# An antibody Fv against a helix-turn-helix protein from Caulobacteraceae

The binder covers a surface made of neighbouring helices and a strand that runs into a C-terminal loop, where small hydrophobic patches lie among charged side chains. The target is a putative DNA-binding protein from Caulobacteraceae with a helix-turn-helix domain. None of these binders has been made or assayed, and all structures and binding effects are computed.

Target sequence: MLTPEAQRAGRGLLSWGVRELAAHAGVAWTTVSQFENGRPMRESTAAKIVAAFEANGVELISGDDRTGAVLTYARRRG

Starting Fv: VH: QVQLQESGPELVKPGASVKISCKASGYTFTIDNMSWVKQSNGKSLEWIGIILPRSGRTNYNQKFKGKATLTVDQASSTAYMQLNSLTSEDSAVYYCVRLEVRPTYPYYWGQGTTLTVSS VL: DIVLTQSPSSIYASLGERVTLTCKASQDIFPLLNWFQQKPGKSPKTLIYRADKLADGVPSRFSGGGSGQDYSLTISSLEFEDIGIYYCLQNVATTLTFGGGTRLEIK

Modelled complex:
Amino acid sequence: MLTPEAQRAGRGLLSWGVRELAAHAGVAWTTVSQFENGRPMRESTAAKIVAAFEANGVELISGDDRTGAVLTYARRRG
Amino acid sequence: QVQLQESGPELVKPGASVKISCKASGYTFTIDNMSWVKQSNGKSLEWIGIILPRSGRTNYNQKFKGKATLTVDQASSTAYMQLNSLTSEDSAVYYCVRLEVRPTYPYYWGQGTTLTVSS
Amino acid sequence: DIVLTQSPSSIYASLGERVTLTCKASQDIFPLLNWFQQKPGKSPKTLIYRADKLADGVPSRFSGGGSGQDYSLTISSLEFEDIGIYYCLQNVATTLTFGGGTRLEIK
């Protein structure tokens, strides 16, 4: 489940502003901003946000008493 | 060293299907995303779609929905693209393309698979 | 869809000459603009990522710049091995679109 805290954390890991996340997810930037300010987000829209993060190496964390984001990447030098 | 090795050239008849493979080595396959690109006549480049190997999530260019199906086999570090209902317009060179995630280091390209569809 | 317009379509230049190619996007791409080179008969090779960052193993005579919608690739001193076609591409919203290419040839 996407939370405002996880979304802000993910944006922070990627150094993304609200408009940049919105562009990557293909959603209106006001939708991103309003969600972080407490407005509920439709499930279909949240899925686009999660997919944008996943495509950029950010896994959003959902748990009973926790939420957040983890950036996973590996640069292999062959 | 990072390498993307595509399957060899294909000569097929109209109406058939083909499955092109792209074997990855030199990096952790599940971390980076894999895109597929069509190049026609040595010029036109068109993005077909992307697959995220960790989740299997795909996103397709609308033009290629129903034409292309992207899959991965994580155990063998191999991406696949199946092309259906082939016509002569599908004759092209097809590349698999790795997008390294963070730093956003762009694309390492496979060597290309030439597909010829002829009657 | 984000459209990338490259110009010029062809460049004929002398060895040692400074060459600049441009790529214009139809909207802000948050400098997610990449440049790659394709030599005849070869697969593409990435030169620049995120508008101005040089990919590993690419000679320092290549540089990129720009922001918003307007981007450029510069070769400071043209060498014979630089012959080929140069493309820009963007990957905002996990979709890729490509410029039409700029062919670079030596006089």

Numbering is sequential along each chain and follows no antibody scheme. Binder residues are marked VH or VL, and unmarked residues belong to the target. Each round is compared with the working design, the best one up to that point.

## The CDR loops across the target surface

Round 1 tries VH I31F + VL F30L, and predicted binding is weaker. VH I31 rests against Y73 and A74, while VL F30 lies along a helix at R19, E20 and A23. The variant has no reliable pose. The added ring may crowd the target's loop, or leucine may cover the helix less well.

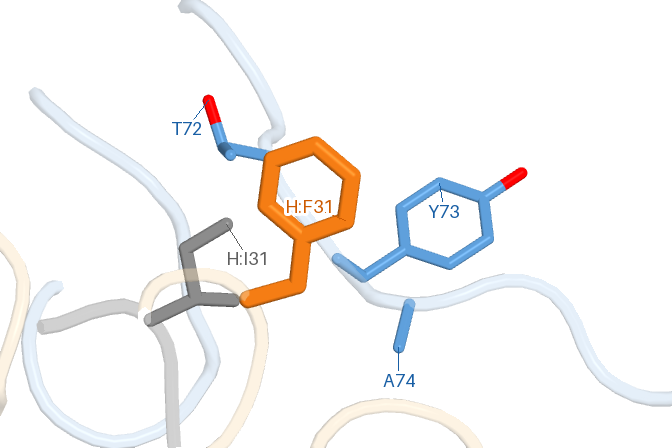
VH I31F beside target T72, Y73 and A74, with the old side chain gray, the new one orange and the target's residues blue. The close-ups each come from a single predicted structure, whose polar contacts are dashed; some don't hold up in repeat predictions, and the text doesn't count them.

In round 2, VH R54Y + VH Y105W gives a predicted loss. VH R54 only grazes T72, and VH Y105 has no lasting contact. The variant cannot be placed with confidence, and such sparse contacts do not explain why.

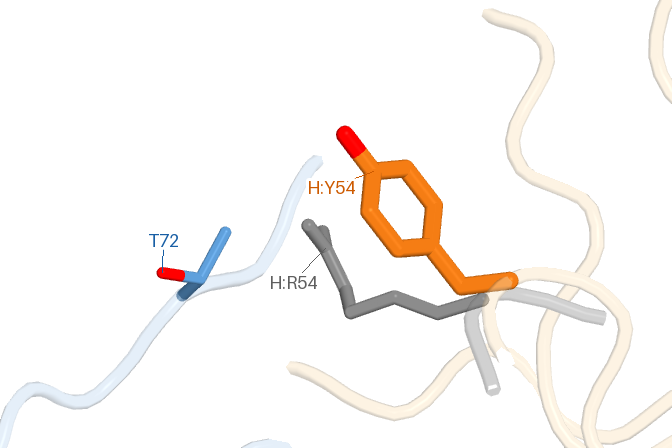
VH R54Y near target T72, with the variant laid onto the earlier pose.

VH R102F + VH Y105P, in round 3, is predicted to be deleterious. VH R102 lies against L14 and L71, a patch that might be expected to accept a ring. No dependable pose emerges, however, and proline could be reshaping VH CDR3, so phenylalanine cannot be judged separately.

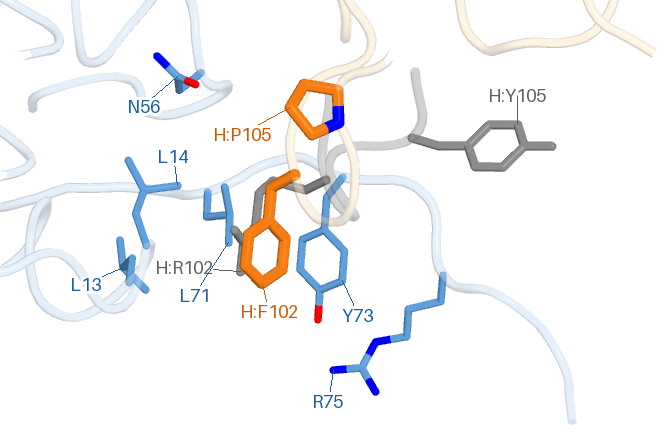
VH R102F + VH Y105P with target L13, L14, N56, L71, Y73 and R75.

Round 4 combines VH L52S + VL F30L, and predicted binding weakens. VH L52 covers E54 and A55. Both swaps remove nonpolar surface from a helix contact, which may be why the pose becomes uncertain.

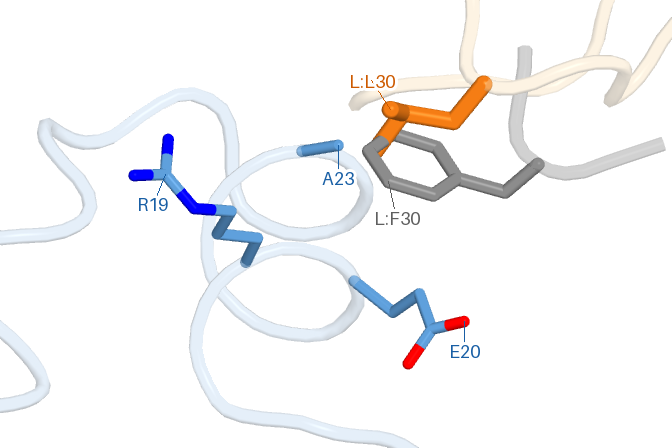
VL F30L beside target R19, E20 and A23.

## Around the helix carrying E54 and A55

Round 5, VH S55N + VL A93P, is predicted to be neutral and is not kept. The hydrogen bond from VH S55 to E54 fades to a glancing contact, while VL P93 meets H24 as alanine does. VH R57 trades its packing on A51 for E54, VH R54 gains a salt bridge with E59, and VL V92 reaches H24. These changes may offset one another.

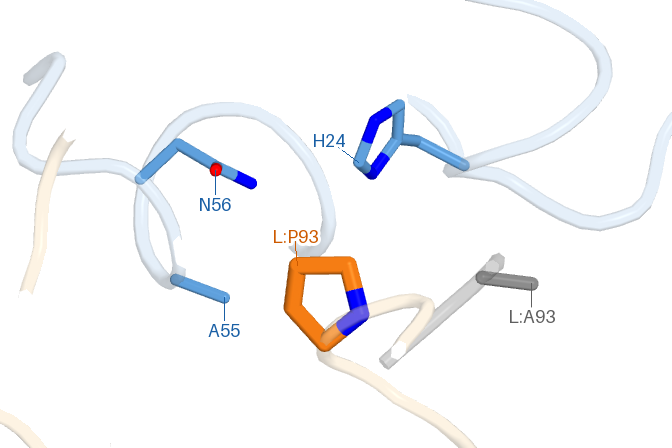
VL A93P with target H24, A55 and N56, with the old binder laid onto the new pose.

A predicted loss follows VH N33F + VH R57S + VH Y105R in round 6. VH N33 hydrogen-bonds to the backbone of A55, and VH R57 forms a salt bridge with E54. Phenylalanine cannot make that hydrogen bond and serine has no charge, plausibly explaining the lack of a settled pose.

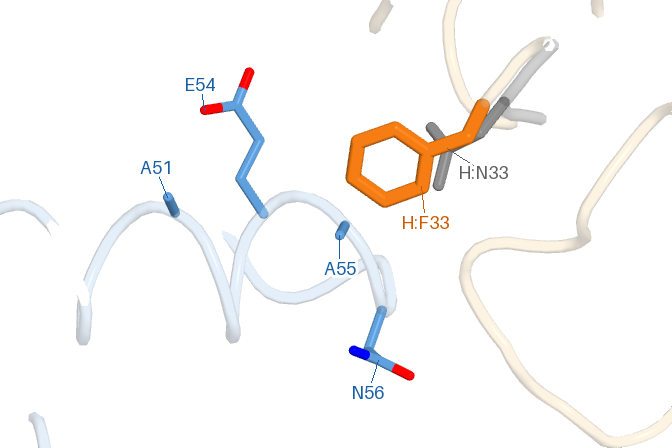
VH N33F near target A51, E54, A55 and N56, with the variant laid onto the earlier pose.

With VH N33V + VH L52K + VH S55H in round 7, predicted binding is weaker. All three original residues meet E54 or A55, and the variant has no trustworthy pose. Placing lysine near an acid apparently does not make up for disturbing this close fit.

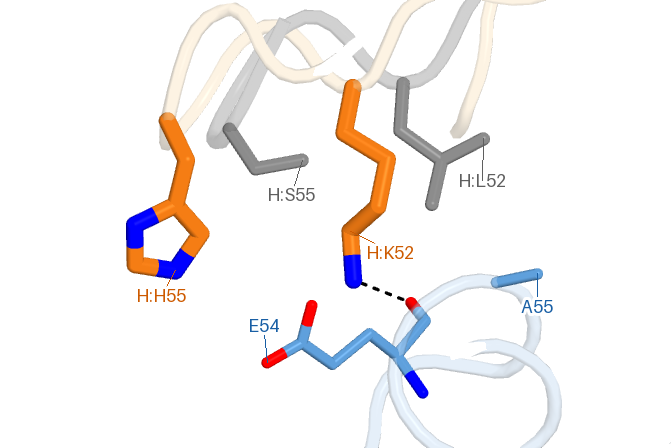
VH L52K + VH S55H beside target E54 and A55.

Round 8 tests VH S55G + VH R57K + VL F30V, which is predicted to be deleterious. Glycine removes the hydroxyl that bonds to E54, lysine keeps arginine's charge with less reach, and valine offers the other helix far less surface than phenylalanine. Any of these could account for the unresolved pose.

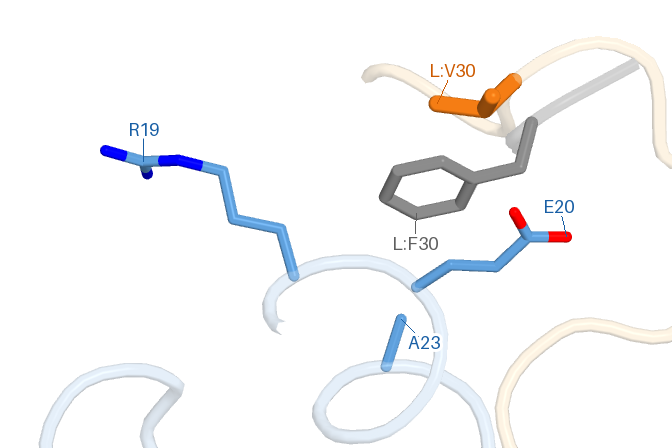
VL F30V near target R19, E20 and A23, with the variant laid onto the earlier pose.

Round 9 introduces VH Y27F + VH S55D + VH R102H, for a predicted loss. VH Y27 makes no steady contact. Aspartate may repel E54, and histidine may cover L14 and L71 poorly, but without a firm pose both ideas remain inferences. The starting Fv is still the working design.

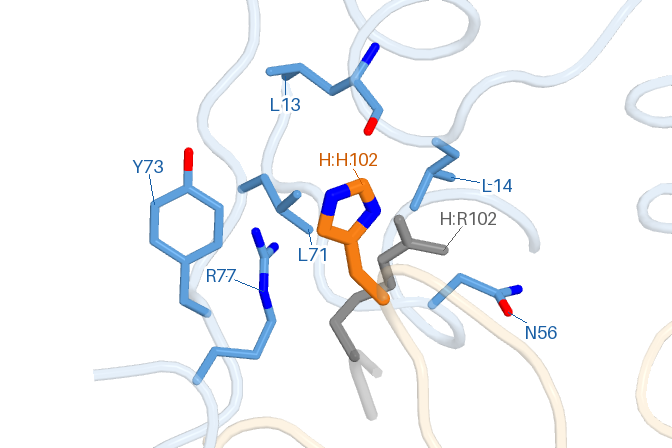
VH R102H with target L13, L14, N56, L71, Y73 and R77.

## The patches around L71 and H24

In round 10, VH R102Y + VH Y107F makes predicted binding stronger, and both swaps are carried forward. VH Y102 packs against L71 and Y73, where arginine meets L14 and L71. An uncharged ring plausibly suits these neighbours, although VH F107, which stays clear of the target, could contribute indirectly. The VH R54 bridge to E59 also appears, as does packing of VH R57 on E54 and VL V92 on H24. All three occur in neutral round 5, so they are unlikely to explain the result alone.

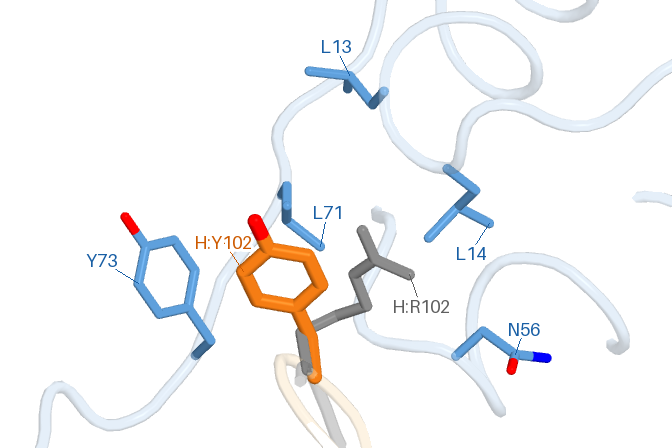
VH R102Y with target L13, L14, N56, L71 and Y73.

VL L32W + VL L96Y, in round 11, is predicted to be beneficial and joins the working design. VL L32 only brushes H24 at this stage, whereas tryptophan packs against W16 and H24 and hydrogen-bonds to E20 and H24. Its broad ring and polar NH seem well matched to this partly aromatic, partly polar site. VL Y96 has no steady contact. The pose shifts, and the bridge to E59 disappears.

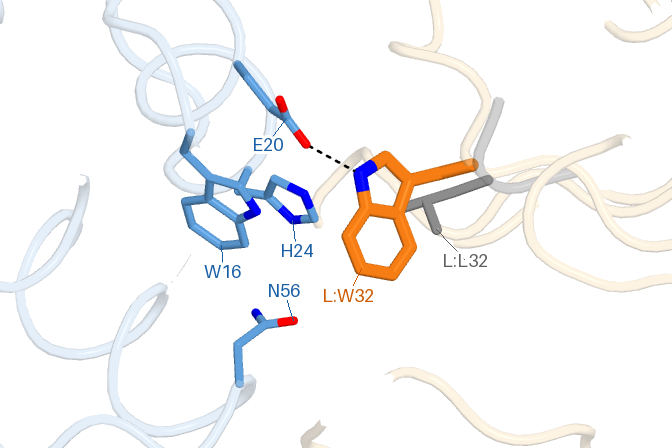
VL L32W with target W16, E20, H24 and N56.

Round 12 applies VH I31N + VL W32L, and predicted binding is weaker. The pose moves as leucine gives up the W16 contact and both hydrogen bonds, barely reaching H24. VH N31 only skims T72, Y73 and A74, where isoleucine packs on A74. The result supports a role for VL W32 without isolating it.

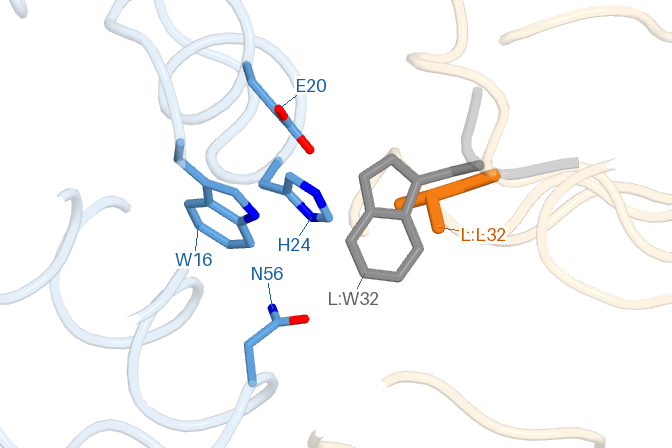
VL W32L with target W16, E20, H24 and N56.

For VH N33I + VL V92I, in round 13, the predicted loss is large. Isoleucine cannot reproduce the bond from VH N33 to A55. VL V92 sits against A23 and H24, with a backbone hydrogen bond to H24, so even one extra carbon might crowd it. No credible pose is available to separate these explanations.

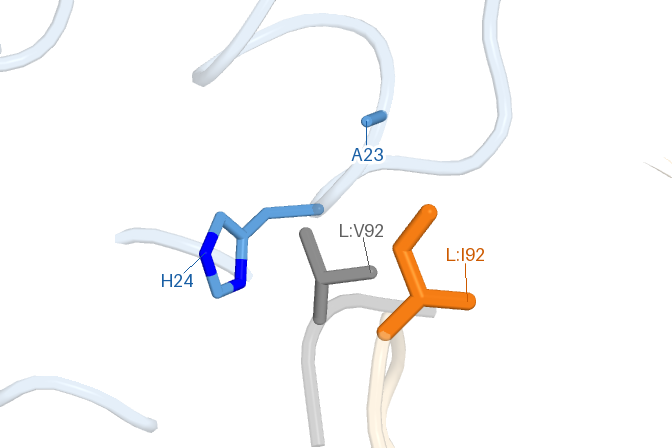
VL V92I beside target A23 and H24.

Round 14, VH I31L + VH Y102R + VL F30Y, is predicted to be deleterious. VH L31 and VL Y30 keep their predecessors' contacts. VH R102 retains L71 and Y73 but misses L14, which tyrosine by now also covers. New contacts, a salt bridge from VL D56 to R77 and VL T94 against A25, evidently do not compensate. This fits a preference for VH Y102, though the other swaps may share responsibility.

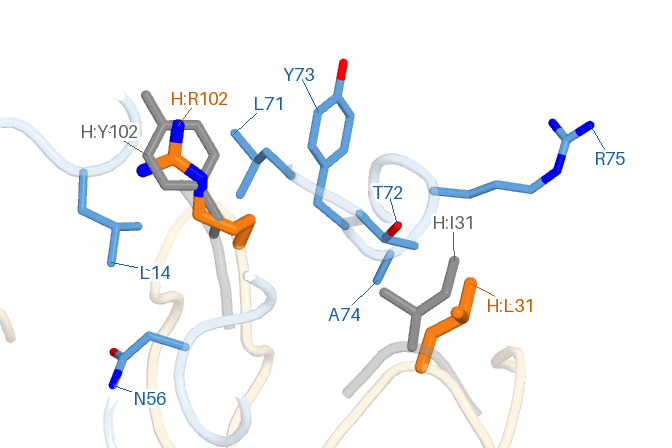
VH Y102R + VH I31L with target L14, N56, L71, T72, Y73, A74 and R75.

Predicted binding is much weaker with VH I31V + VH L52H + VL F30W in round 15. The swaps shrink the side chain at A74, put a polar ring against E54 and A55, and enlarge the ring along R19, E20 and A23. The pose is uncertain, perhaps because three packing sites change shape together.

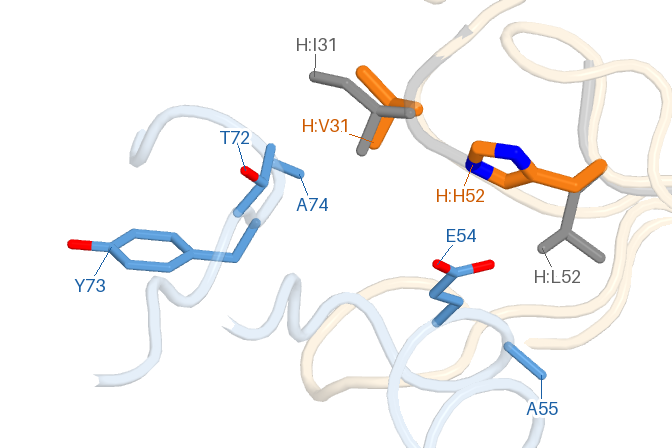
VH L52H + VH I31V near target E54, A55, T72, Y73 and A74, with the variant laid onto the earlier pose.

## The margins of the CDR3 loops

Round 16 brings VH T104N + VL T94Q, a predicted gain that is retained. VL T94 only grazes the stretch from A23 to G26, while the longer glutamine hydrogen-bonds to the backbone of K48. VH N104 makes no lasting contact, but its neighbour VH Y105 now packs on N56 and bonds to its backbone, possibly through an adjustment of the loop.

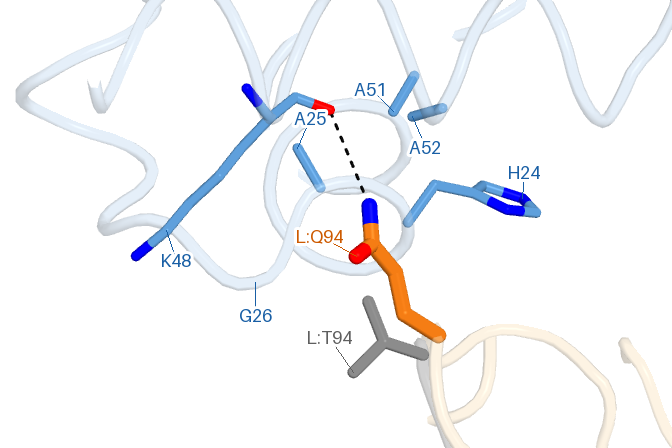
VL T94Q with target H24, A25, G26, K48, A51 and A52.

In round 17, VH L99Q + VL P31N + VL T95P is predicted to be beneficial, and all three swaps are kept. None of these positions steadily touches the target before or after, and the bond from VL Q94 to K48 is lost. The contacts do not explain the result, though altered loop conformations might.

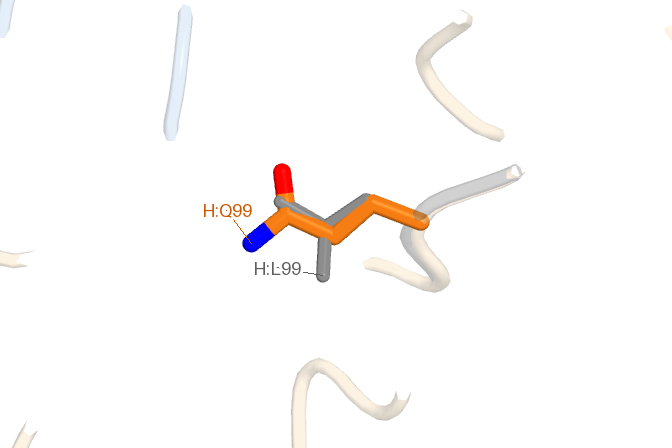
VH L99Q, with no target residue close enough to be drawn.

## The interface as a whole

The round 17 design is the best overall, with a confidently modelled interface and much stronger predicted binding than the start. It carries VH L99Q + R102Y + T104N + Y107F and VL P31N + L32W + T94Q + T95P + L96Y.

Final Fv: VH: QVQLQESGPELVKPGASVKISCKASGYTFTIDNMSWVKQSNGKSLEWIGIILPRSGRTNYNQKFKGKATLTVDQASSTAYMQLNSLTSEDSAVYYCVRQEVYPNYPFYWGQGTTLTVSS VL: DIVLTQSPSSIYASLGERVTLTCKASQDIFNWLNWFQQKPGKSPKTLIYRADKLADGVPSRFSGGGSGQDYSLTISSLEFEDIGIYYCLQNVAQPYTFGGGTRLEIK

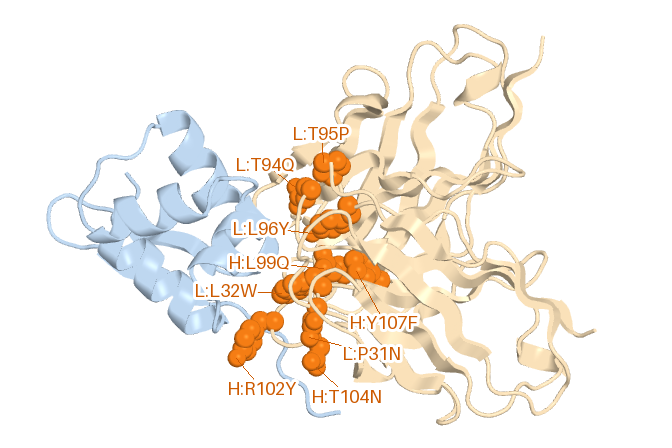
The final complex, with the target pale blue, the binder pale orange and the side chains that differ from the start as orange spheres.

The predictions favor aromatic side chains at three sites. VH Y102 covers L14, L71 and Y73 and makes a backbone-to-backbone hydrogen bond with A74. VL W32 combines packing on W16 and H24 with hydrogen bonds to E20 and H24, and VL F30 lies along R19, E20 and A23. Aliphatic residues fill in around them: VL V92 at A23 and H24, VH I31 at T72, VH V101 at Y73 and VH L52 at E54.

The helix carrying E54 appears to want polar partners, with the charge of VH R57 for E54, the small amide of VH N33 for the A55 backbone and VH Y105 for the N56 backbone.

Because every swap comes in combination, the cautions are provisional. The predictions argue against hydrophobic replacements for VH N33, resizing VL F30, polar replacements for VH L52, giving up VH R57, and returning to VH R102 or VL L32.